# Antibody Fv design against a bacterial acyltransferase

Target acyltransferase: MHHHLYRLIRRVAHIPSFWIYRYIIGYKIDKTTYVSFNALLDRSNPGGIVIGAYSIVTARAVVLAHDYVRNIRCTTIIGSNCFIGVGAIILPGVTIGDGSIVGAGSVVTRDVPPSSLVVGNPARVLREITVGKYGKLIGQ

Starting Fv, with heavy (H:) and light (L:) chains each numbered sequentially: VH: QVQLKESGPGLVAPSQSLSITCTVSGFSLTDHGVNWVRQPPGKGLEWLGMILRSGETHYNSALKSRLSISKDNSKSQVFLKMNSLHTDDTARYYCARQSQTYLDYWGQGTTLTVSS VL: DIQMTQSPASLSASVGETVTITCRASGNADDDLAWYQQKQGKSPQLLVYYADHLADGVPSRFSGSGSGTQYSLKINSLQPEDFGSYYCQHYYDNVFTFGGGTKLEIK

This is the structural model for those sequences.
């Protein structure tokens, strides 16, 4: 992962998308978090999408906050300093603990503890991790 | 509210072993790692090691042959053991809660004196 | 491992002054840098994490800055309770590394 590239993308994309996301659509996303413009955030319950500081939601990631089958609006929480991999799917009502990495293409069906690398469908905790800003894996 | 408290023997003879207990409250040891840091009198902070929420341990490479860290999640206790003590091990010993790359809550510390 | 060189080792200042303490890393610390305050006879307390984030409850007269290999802690308008020792800290690959400390004394 190119850390410098993510910093540049964050600076360029942050200001316009933050204003639209926060104040027009109603997503509860911290101003420091980067969300790829082609990530799919649930529009049917935008107040139920909460994303903490210094997180990254990458391309084609899907974050849901409405259980359509049961017609239940949920709160889905992505913590601070999380990295949501390309094409990952976060199901309604899931909490991703701070400092966690969701591997590319993973389907997260249950809460993810803090400081965890999760992979797969359904996603499982692969190991405990320690991250810096933007979910940058530190060491291994 | 988050609290950590160290308790230890106070005075130990050289070549003996140290055992210090860190008792935590206000958080679970399954959610946060704990670190041990010492401070010799009038000197700076020296990191000793940590135990992660999973139970995985890591140590200061200069001291790791003498250190052992363990925990009991159900008792909310973390244990530091140090063997083959020297007078240079005289210090105040702290435990601190880890949040990612930093230590957000510290105990008050306990003083160890190693003296013959 | 990355080593942290903190300067100055000691500093005298009067209440109301502004001071800056620096921490230099031997390699890119990549903003994984924290600052701690230790008042005389007390345990350290977190002031700043991720180089520039103020910890909860820390007065706004404290600020962290820097990137790469150079980091600073600035204390505006010193108060009597600000005197004590200050430490920077870096984390990499399951190792915590502290700077040597800066003792801030009343002039």
């Amino acid at each position: 992962m190119h850390h410098h590239l993510y910093r540049l993308i964050r600076r360029v994309a942050h200001i316009p998308s933050f204003w639209i996301y926060r104040y027009i659509i109603g997503y509860k996303i911290d101003k420091t978090t980067y969300v790829s413009f082609n990530a799919l955030l649930d529009r049917s319950n935008p107040g139920g999408i909460v994303i903490g500081a210094y997180s990254i939601v990458t391309a084609r990631a899907v974050v849901l906050a409405h259980d359509y089958v049961r017609n239940i609006r949920c709160t889905t929480i992505i913590g601070s300093n999380c990295f949501i991999g390309v094409g990952a799917i976060i199901l309604p009502g899931v909490t991703i603990g701070d400092g966690s990495i969701v591997g590319a293409g993973s389907v997260v069906t249950r809460d993810v503890p803090p400081s965890s690398l999760v992979v797969g469908n359904p996603a499982r905790v692969l190991r405990e991790i320690t991250v810096g800003k933007y979910g940058k894996l530190i060491g291994q | 509210q988050v609290q950590l408290k160290e308790s230890g023997p106070g005075l130990v003879a050289p070549s003996q072993s140290l055992s210090i207990t860190c008792t935590v409250s206000g958080f679970s040891l399954t959610d946060h790692g704990v670190n041990w840091v010492r401070q010799p009198p009038g000197k700076g902070l020296e990191w000793l090691g940590m135990i992660l929420r999973s139970g995985e341990t890591h140590y200061n490479s200069a001291l790791k042959s003498r250190l052992s860290i363990s925990k009991d999640n159900s008792k909310s206790q973390v244990f530091l053991k140090m063997n083959s003590l020297h007078t240079d091990d005289t210090a105040r010993y702290y435990c601190a809660r880890q949040s990612q790359t930093y230590l957000d809550y510290w105990g008050q510390g306990t003083t160890l004196t190693v003296s013959s | 491992d990355i080593q942290m060189t903190q300067s100055p080792a000691s500093l005298s200042a009067s209440v109301g002054e502004t001071v800056t303490i620096t921490c230099r890393a031997s390699g890119n610390a990549d903003d994984d840098l924290a600052w701690y305050q230790q008042k005389q006879g007390k345990s350290p307390q977190l002031l700043v994490y991720y180089a520039d984030h103020l910890a909860d409850g820390v007065p706004s007269r404290f600020s962290g800055s820097g990137s790469g290999t150079q980091y600073s802690l600035k204390i505006n308008s010193l108060q009597p309770e600000d005197f004590g020792s200050y430490y920077c800290q870096h984390y990499y690959d399951n190792v915590f590394t502290f700077g040597g400390g800066t003792k801030l004394e009343i002039k």

All structures and binding effects here are predicted by computation, and none was measured.

## The heavy-chain loops and CDR-L3

With H:S99K, predicted affinity increases. H:Ser99 in CDR-H3 has no steady partner, whereas the longer, positive lysine forms a salt bridge with target Asp98. This apparently outweighs losing H:Gln100's hydrogen bond to the target's Val131 backbone and L:Asp31's salt bridge to target Lys133. The mutant becomes the parent sequence.

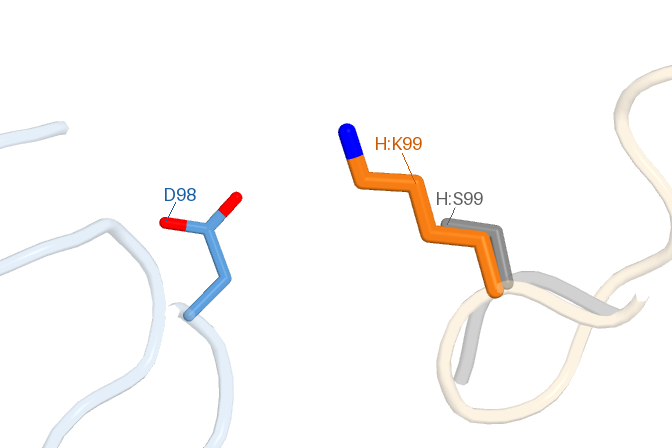
H:S99K beside target Asp98, with the old side chain gray, the new one orange and the target residue blue. Dashes in these pictures mark polar contacts in a single prediction; the discussion ignores those that don't recur across predictions.

H:L52V makes predicted binding much weaker. H:Leu52 in CDR-H2 rests against target Glu128, and the shorter, beta-branched valine may not reach as far. The mutant has no reliable bound structure, so the parent sequence stays.

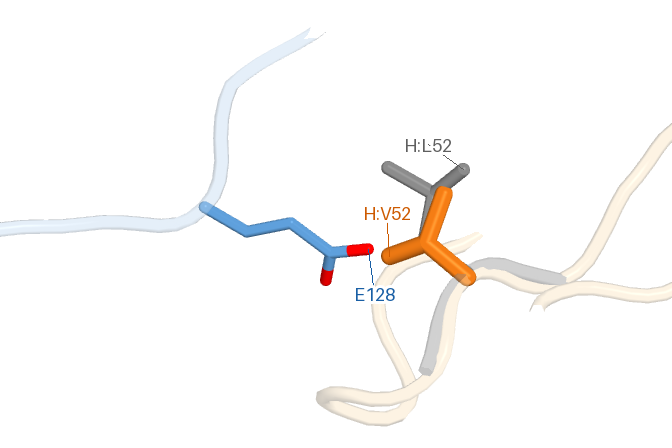
H:L52V overlaid on the parent pose, with target Glu128.

The L:Y91G mutant is expected to be a far weaker binder. L:Tyr91 in CDR-L3 lies against target Thr130 and Ile138. Glycine removes the entire side chain and may also loosen the loop, and no convincing complex emerges.

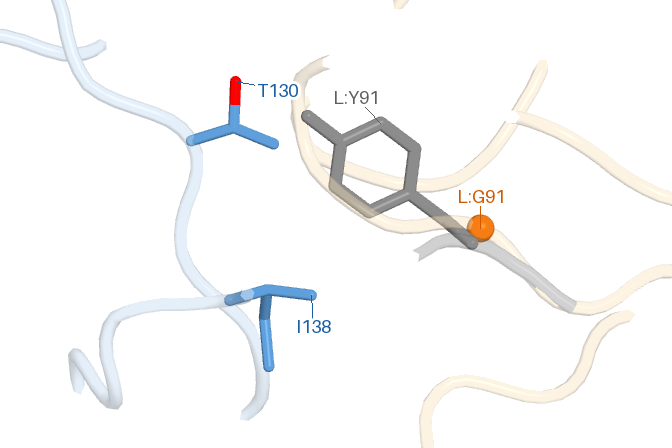
L:Y91G overlaid on the parent pose, with target Thr130 and Ile138.

When H:S54E is paired with L:Y92L, the modelled interaction gets much weaker. H:Ser54 hydrogen-bonds to target Glu128 through both backbone and side chain, while L:Tyr92 touches target Gly139. A glutamate could repel Glu128, but the mutant's placement is uncertain and neither edit can be blamed alone.

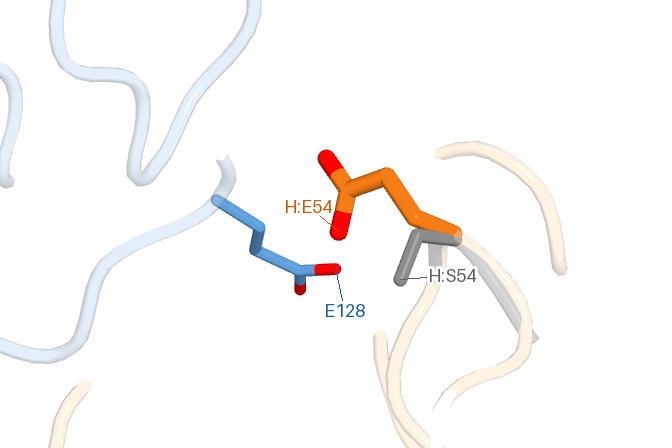
H:S54E overlaid on the parent pose, with target Glu128.

## Charged positions on both chains

Predicted affinity decreases with L:D31Y. L:Asp31 in CDR-L1 has no persistent contact in the parent sequence, and the mutant cannot be placed reliably, so direct contacts do not explain the loss. The aspartate does pair with target Arg7 and Lys133 in the starting design, suggesting that negative charge suits this neighborhood.

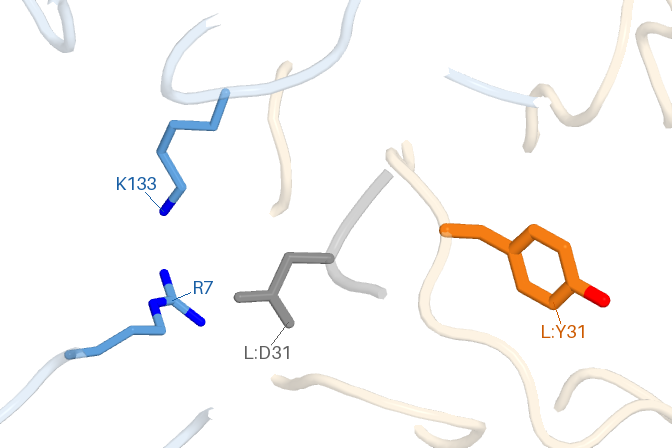
L:D31Y overlaid on the parent pose, with target Arg7 and Lys133.

For H:R53Y, predicted binding is far weaker. H:Arg53 hydrogen-bonds to target Ser116 and the backbones of Pro114 and Ser115, and holds target Glu128 through packing, a backbone hydrogen bond and a salt bridge. Tyrosine leaves the complex poorly defined, perhaps because its ring fits badly and nothing replaces the lost charge.

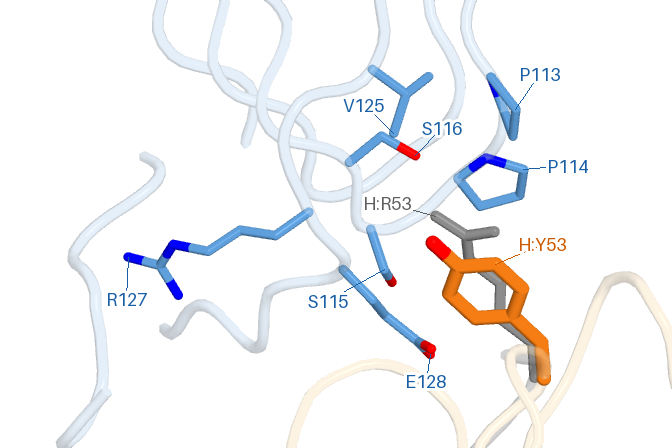
H:R53Y overlaid on the parent pose, with target residues including Pro114, Ser115, Ser116 and Glu128.

L:D93Y is expected to give a weaker binder. L:Asp93 sits against target Gly139, where a bulky ring may be hard to accommodate, though there is no dependable mutant structure to confirm this. The parent sequence still carries only H:S99K.

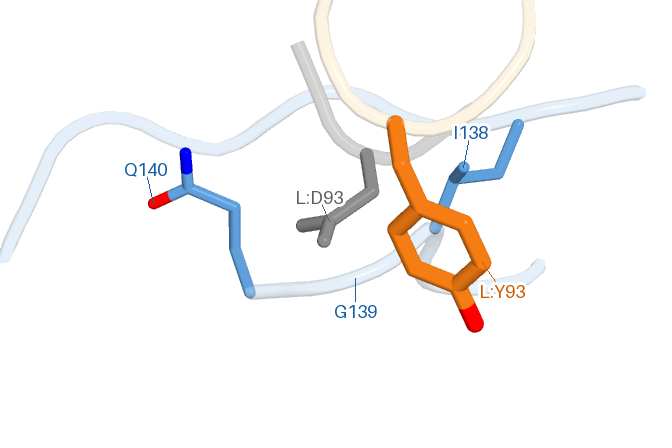
L:D93Y with target Ile138, Gly139 and Gln140.

## CDR-L2 and CDR-L3

Together, L:H53E and L:Y91S leave predicted affinity about the same. L:Glu53 keeps the histidine's hydrogen bond and packing with target Tyr54 but loses its contact with target Lys133. L:Ser91 only grazes target Ile138, giving up the tyrosine's packing there and on Thr130.

New hydrogen bonds may compensate: one joins the backbones of L:Asp93 and target Ile138, and another links L:Asn94 to target Thr130. The L:Tyr91 ring is thus dispensable in this combination, but neither edit is carried forward.

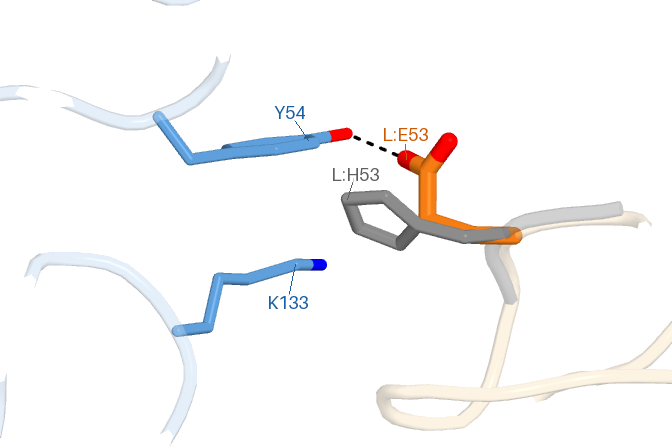
L:H53E with target Tyr54 and Lys133.

The modelled interaction gets much weaker with L:Y50Q. The ring of L:Tyr50 lies across target Gly132 and Lys133. Flexible, polar glutamine probably cannot supply the same flat surface, and the mutant settles into no clear binding mode.

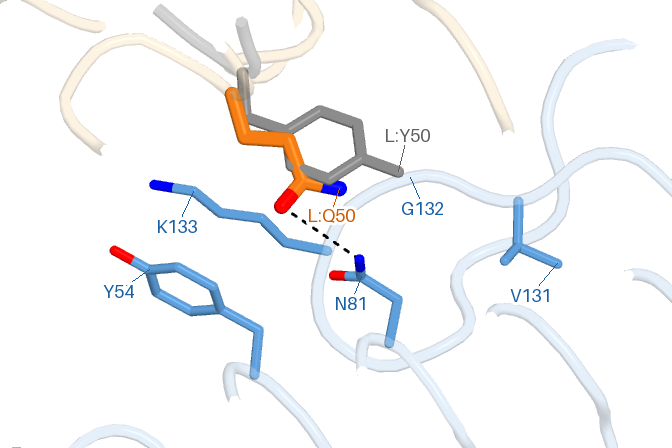
L:Y50Q with target Tyr54, Asn81, Val131, Gly132 and Lys133.

## Around target Glu128 and Gly139

With H:L52W and L:D93G, predicted affinity decreases sharply. In the parent sequence, H:Leu52 meets target Glu128 and L:Asp93 meets target Gly139. Tryptophan might crowd the first site and glycine might slacken CDR-L3, but the bound arrangement is unresolved and the two effects cannot be separated.

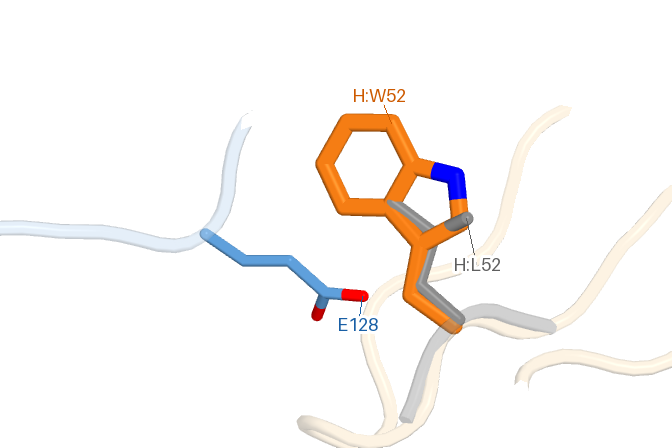
H:L52W overlaid on the parent pose, with target Glu128.

The mutant combining H:G33R and H:R53L is expected to be a much stronger binder. H:Gly33 in CDR-H1 makes no lasting contact. Arginine there lies against target Glu128, forms a salt bridge with it, and hydrogen-bonds to target Thr130 and the Ile129 backbone. H:Leu53 gives up the old arginine's polar side-chain contacts but fits against target Pro114 and Glu128, keeping its backbone hydrogen bond to the latter.

Elsewhere, L:Tyr91 gains a hydrogen bond to target Thr130 and L:Tyr92 gains packing against target Ile138. H:Lys99 loses its salt bridge to target Asp98, and H:Gln100 its hydrogen bond to target Ser115. The edits plausibly cooperate, with one taking over the Glu128 salt bridge while the other adds nonpolar contact, though neither is tested alone. Both enter the parent sequence.

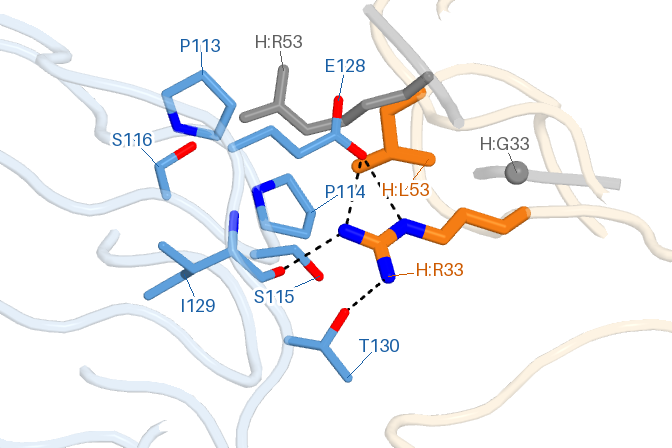
H:G33R and H:R53L with target residues including Pro114, Glu128, Ile129 and Thr130.

Predicted binding is weaker with H:R33L plus H:L52Y. The Fv adopts a different pose, in which H:Leu33 contacts target Ile138 and Gly139, and H:Tyr52 contacts Gly139. Both positions have left target Glu128, and their new packing seems a poor trade for the arginine's salt bridge and hydrogen bonds.

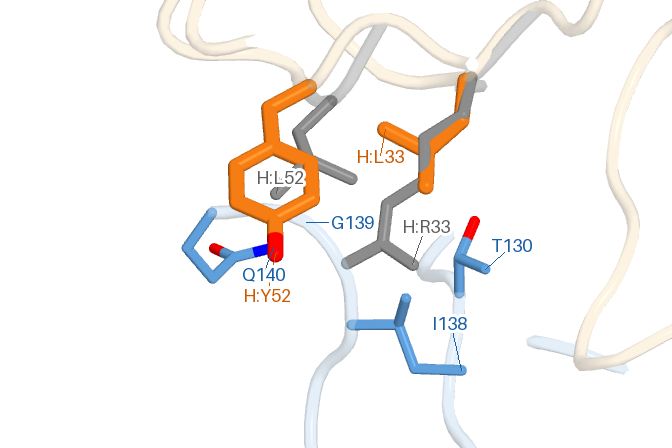
H:R33L and H:L52Y with target Thr130, Ile138, Gly139 and Gln140, with the parent overlaid on the mutant's pose.

On its own, H:R33N makes the modelled interaction far weaker. Asparagine can form hydrogen bonds, but it is neutral and probably too short to span target Glu128, Ile129 and Thr130 as arginine does. No trustworthy complex results, and H:Arg33 stays.

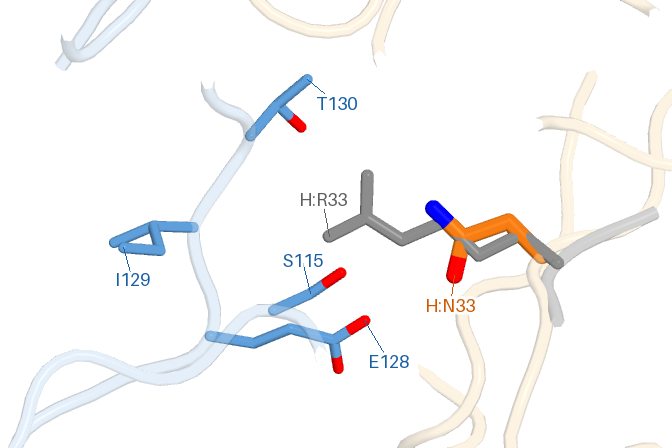
H:R33N overlaid on the parent pose, with target Ser115, Glu128, Ile129 and Thr130.

## CDR-H3 and CDR-L2

With H:T101V and L:H53D, predicted affinity increases. H:Val101, like the threonine, only brushes target Thr130, Val131 and Ile138. L:Asp53 preserves the histidine's hydrogen bond and packing with target Tyr54, and replaces packing against target Lys133 with a salt bridge. L:Asp31 also regains its salt bridge to target Arg7, and L:Tyr50 gains packing against target Tyr54 and Asn81.

The Lys133 pairing, which the longer glutamate does not make in the earlier mutant, is a plausible contributor, but neither edit is isolated. Both join the parent sequence.

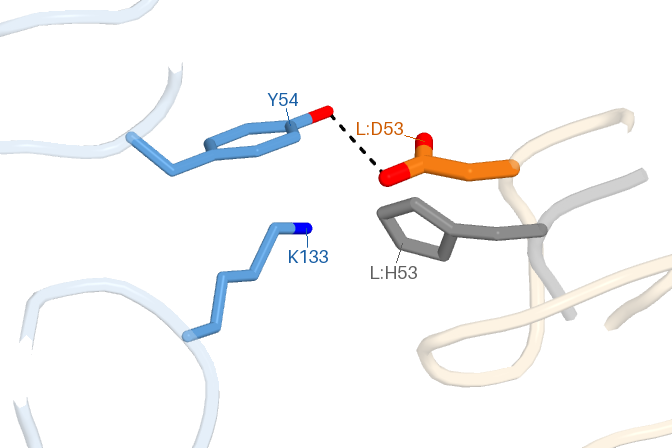
L:H53D with target Tyr54 and Lys133.

H:V101I leaves predicted binding essentially unchanged. Isoleucine skims the same target residues as valine, plus Gly132, while L:Tyr50 loses its packing against target Asn81. Extra bulk seems to add little at such a light contact, so valine stays.

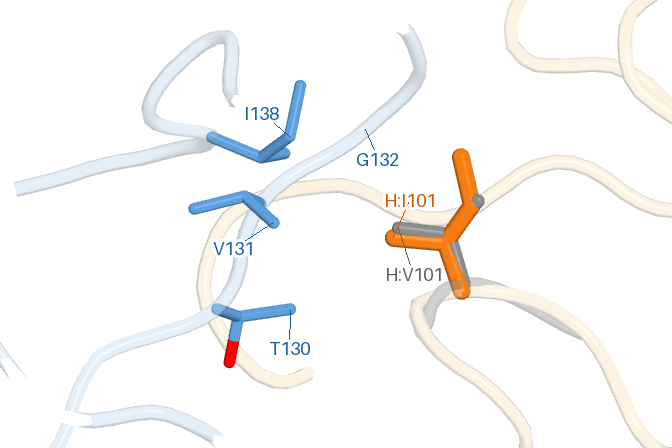
H:V101I with target Thr130, Val131, Gly132 and Ile138.

## The whole interface

The best design carries H:G33R, H:R53L, H:S99K, H:T101V and L:H53D. Its interface is modelled with confidence, and its predicted binding is much stronger than that of the starting Fv.

Final sequence: VH: QVQLKESGPGLVAPSQSLSITCTVSGFSLTDHRVNWVRQPPGKGLEWLGMILLSGETHYNSALKSRLSISKDNSKSQVFLKMNSLHTDDTARYYCARQKQVYLDYWGQGTTLTVSS VL: DIQMTQSPASLSASVGETVTITCRASGNADDDLAWYQQKQGKSPQLLVYYADDLADGVPSRFSGSGSGTQYSLKINSLQPEDFGSYYCQHYYDNVFTFGGGTKLEIK

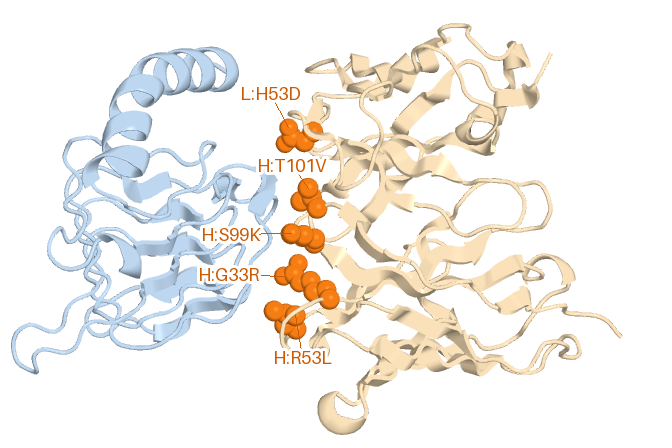
The final complex, with the target pale blue, the binder pale orange and side chains that differ from the start as orange spheres.

On the heavy chain, the predictions favor surrounding target Glu128. H:Arg33 supplies a long positive side chain, H:Ser54 a small hydrogen-bond donor, and H:Leu52 and H:Leu53 nonpolar packing, the last tested only alongside H:Arg33.

On the light chain, they favor acidic side chains at L:Asp30, L:Asp31 and L:Asp53, facing target Lys136, Arg7 and Lys133 respectively. They also favor the aromatic L:Tyr50 over target Gly132 and Lys133. L:Tyr91 and L:Tyr92 cover target Thr130, Ile138 and Gly139, although serine can replace L:Tyr91 in one combination.

The predictions argue against a shorter, neutral replacement for H:Arg33, valine for H:Leu52, glutamine for L:Tyr50, glycine for L:Tyr91, and tyrosine at H:53, L:31 or L:93. Aromatic residues at H:52 and glutamate at H:54 also look unfavorable, though that evidence comes only from paired edits.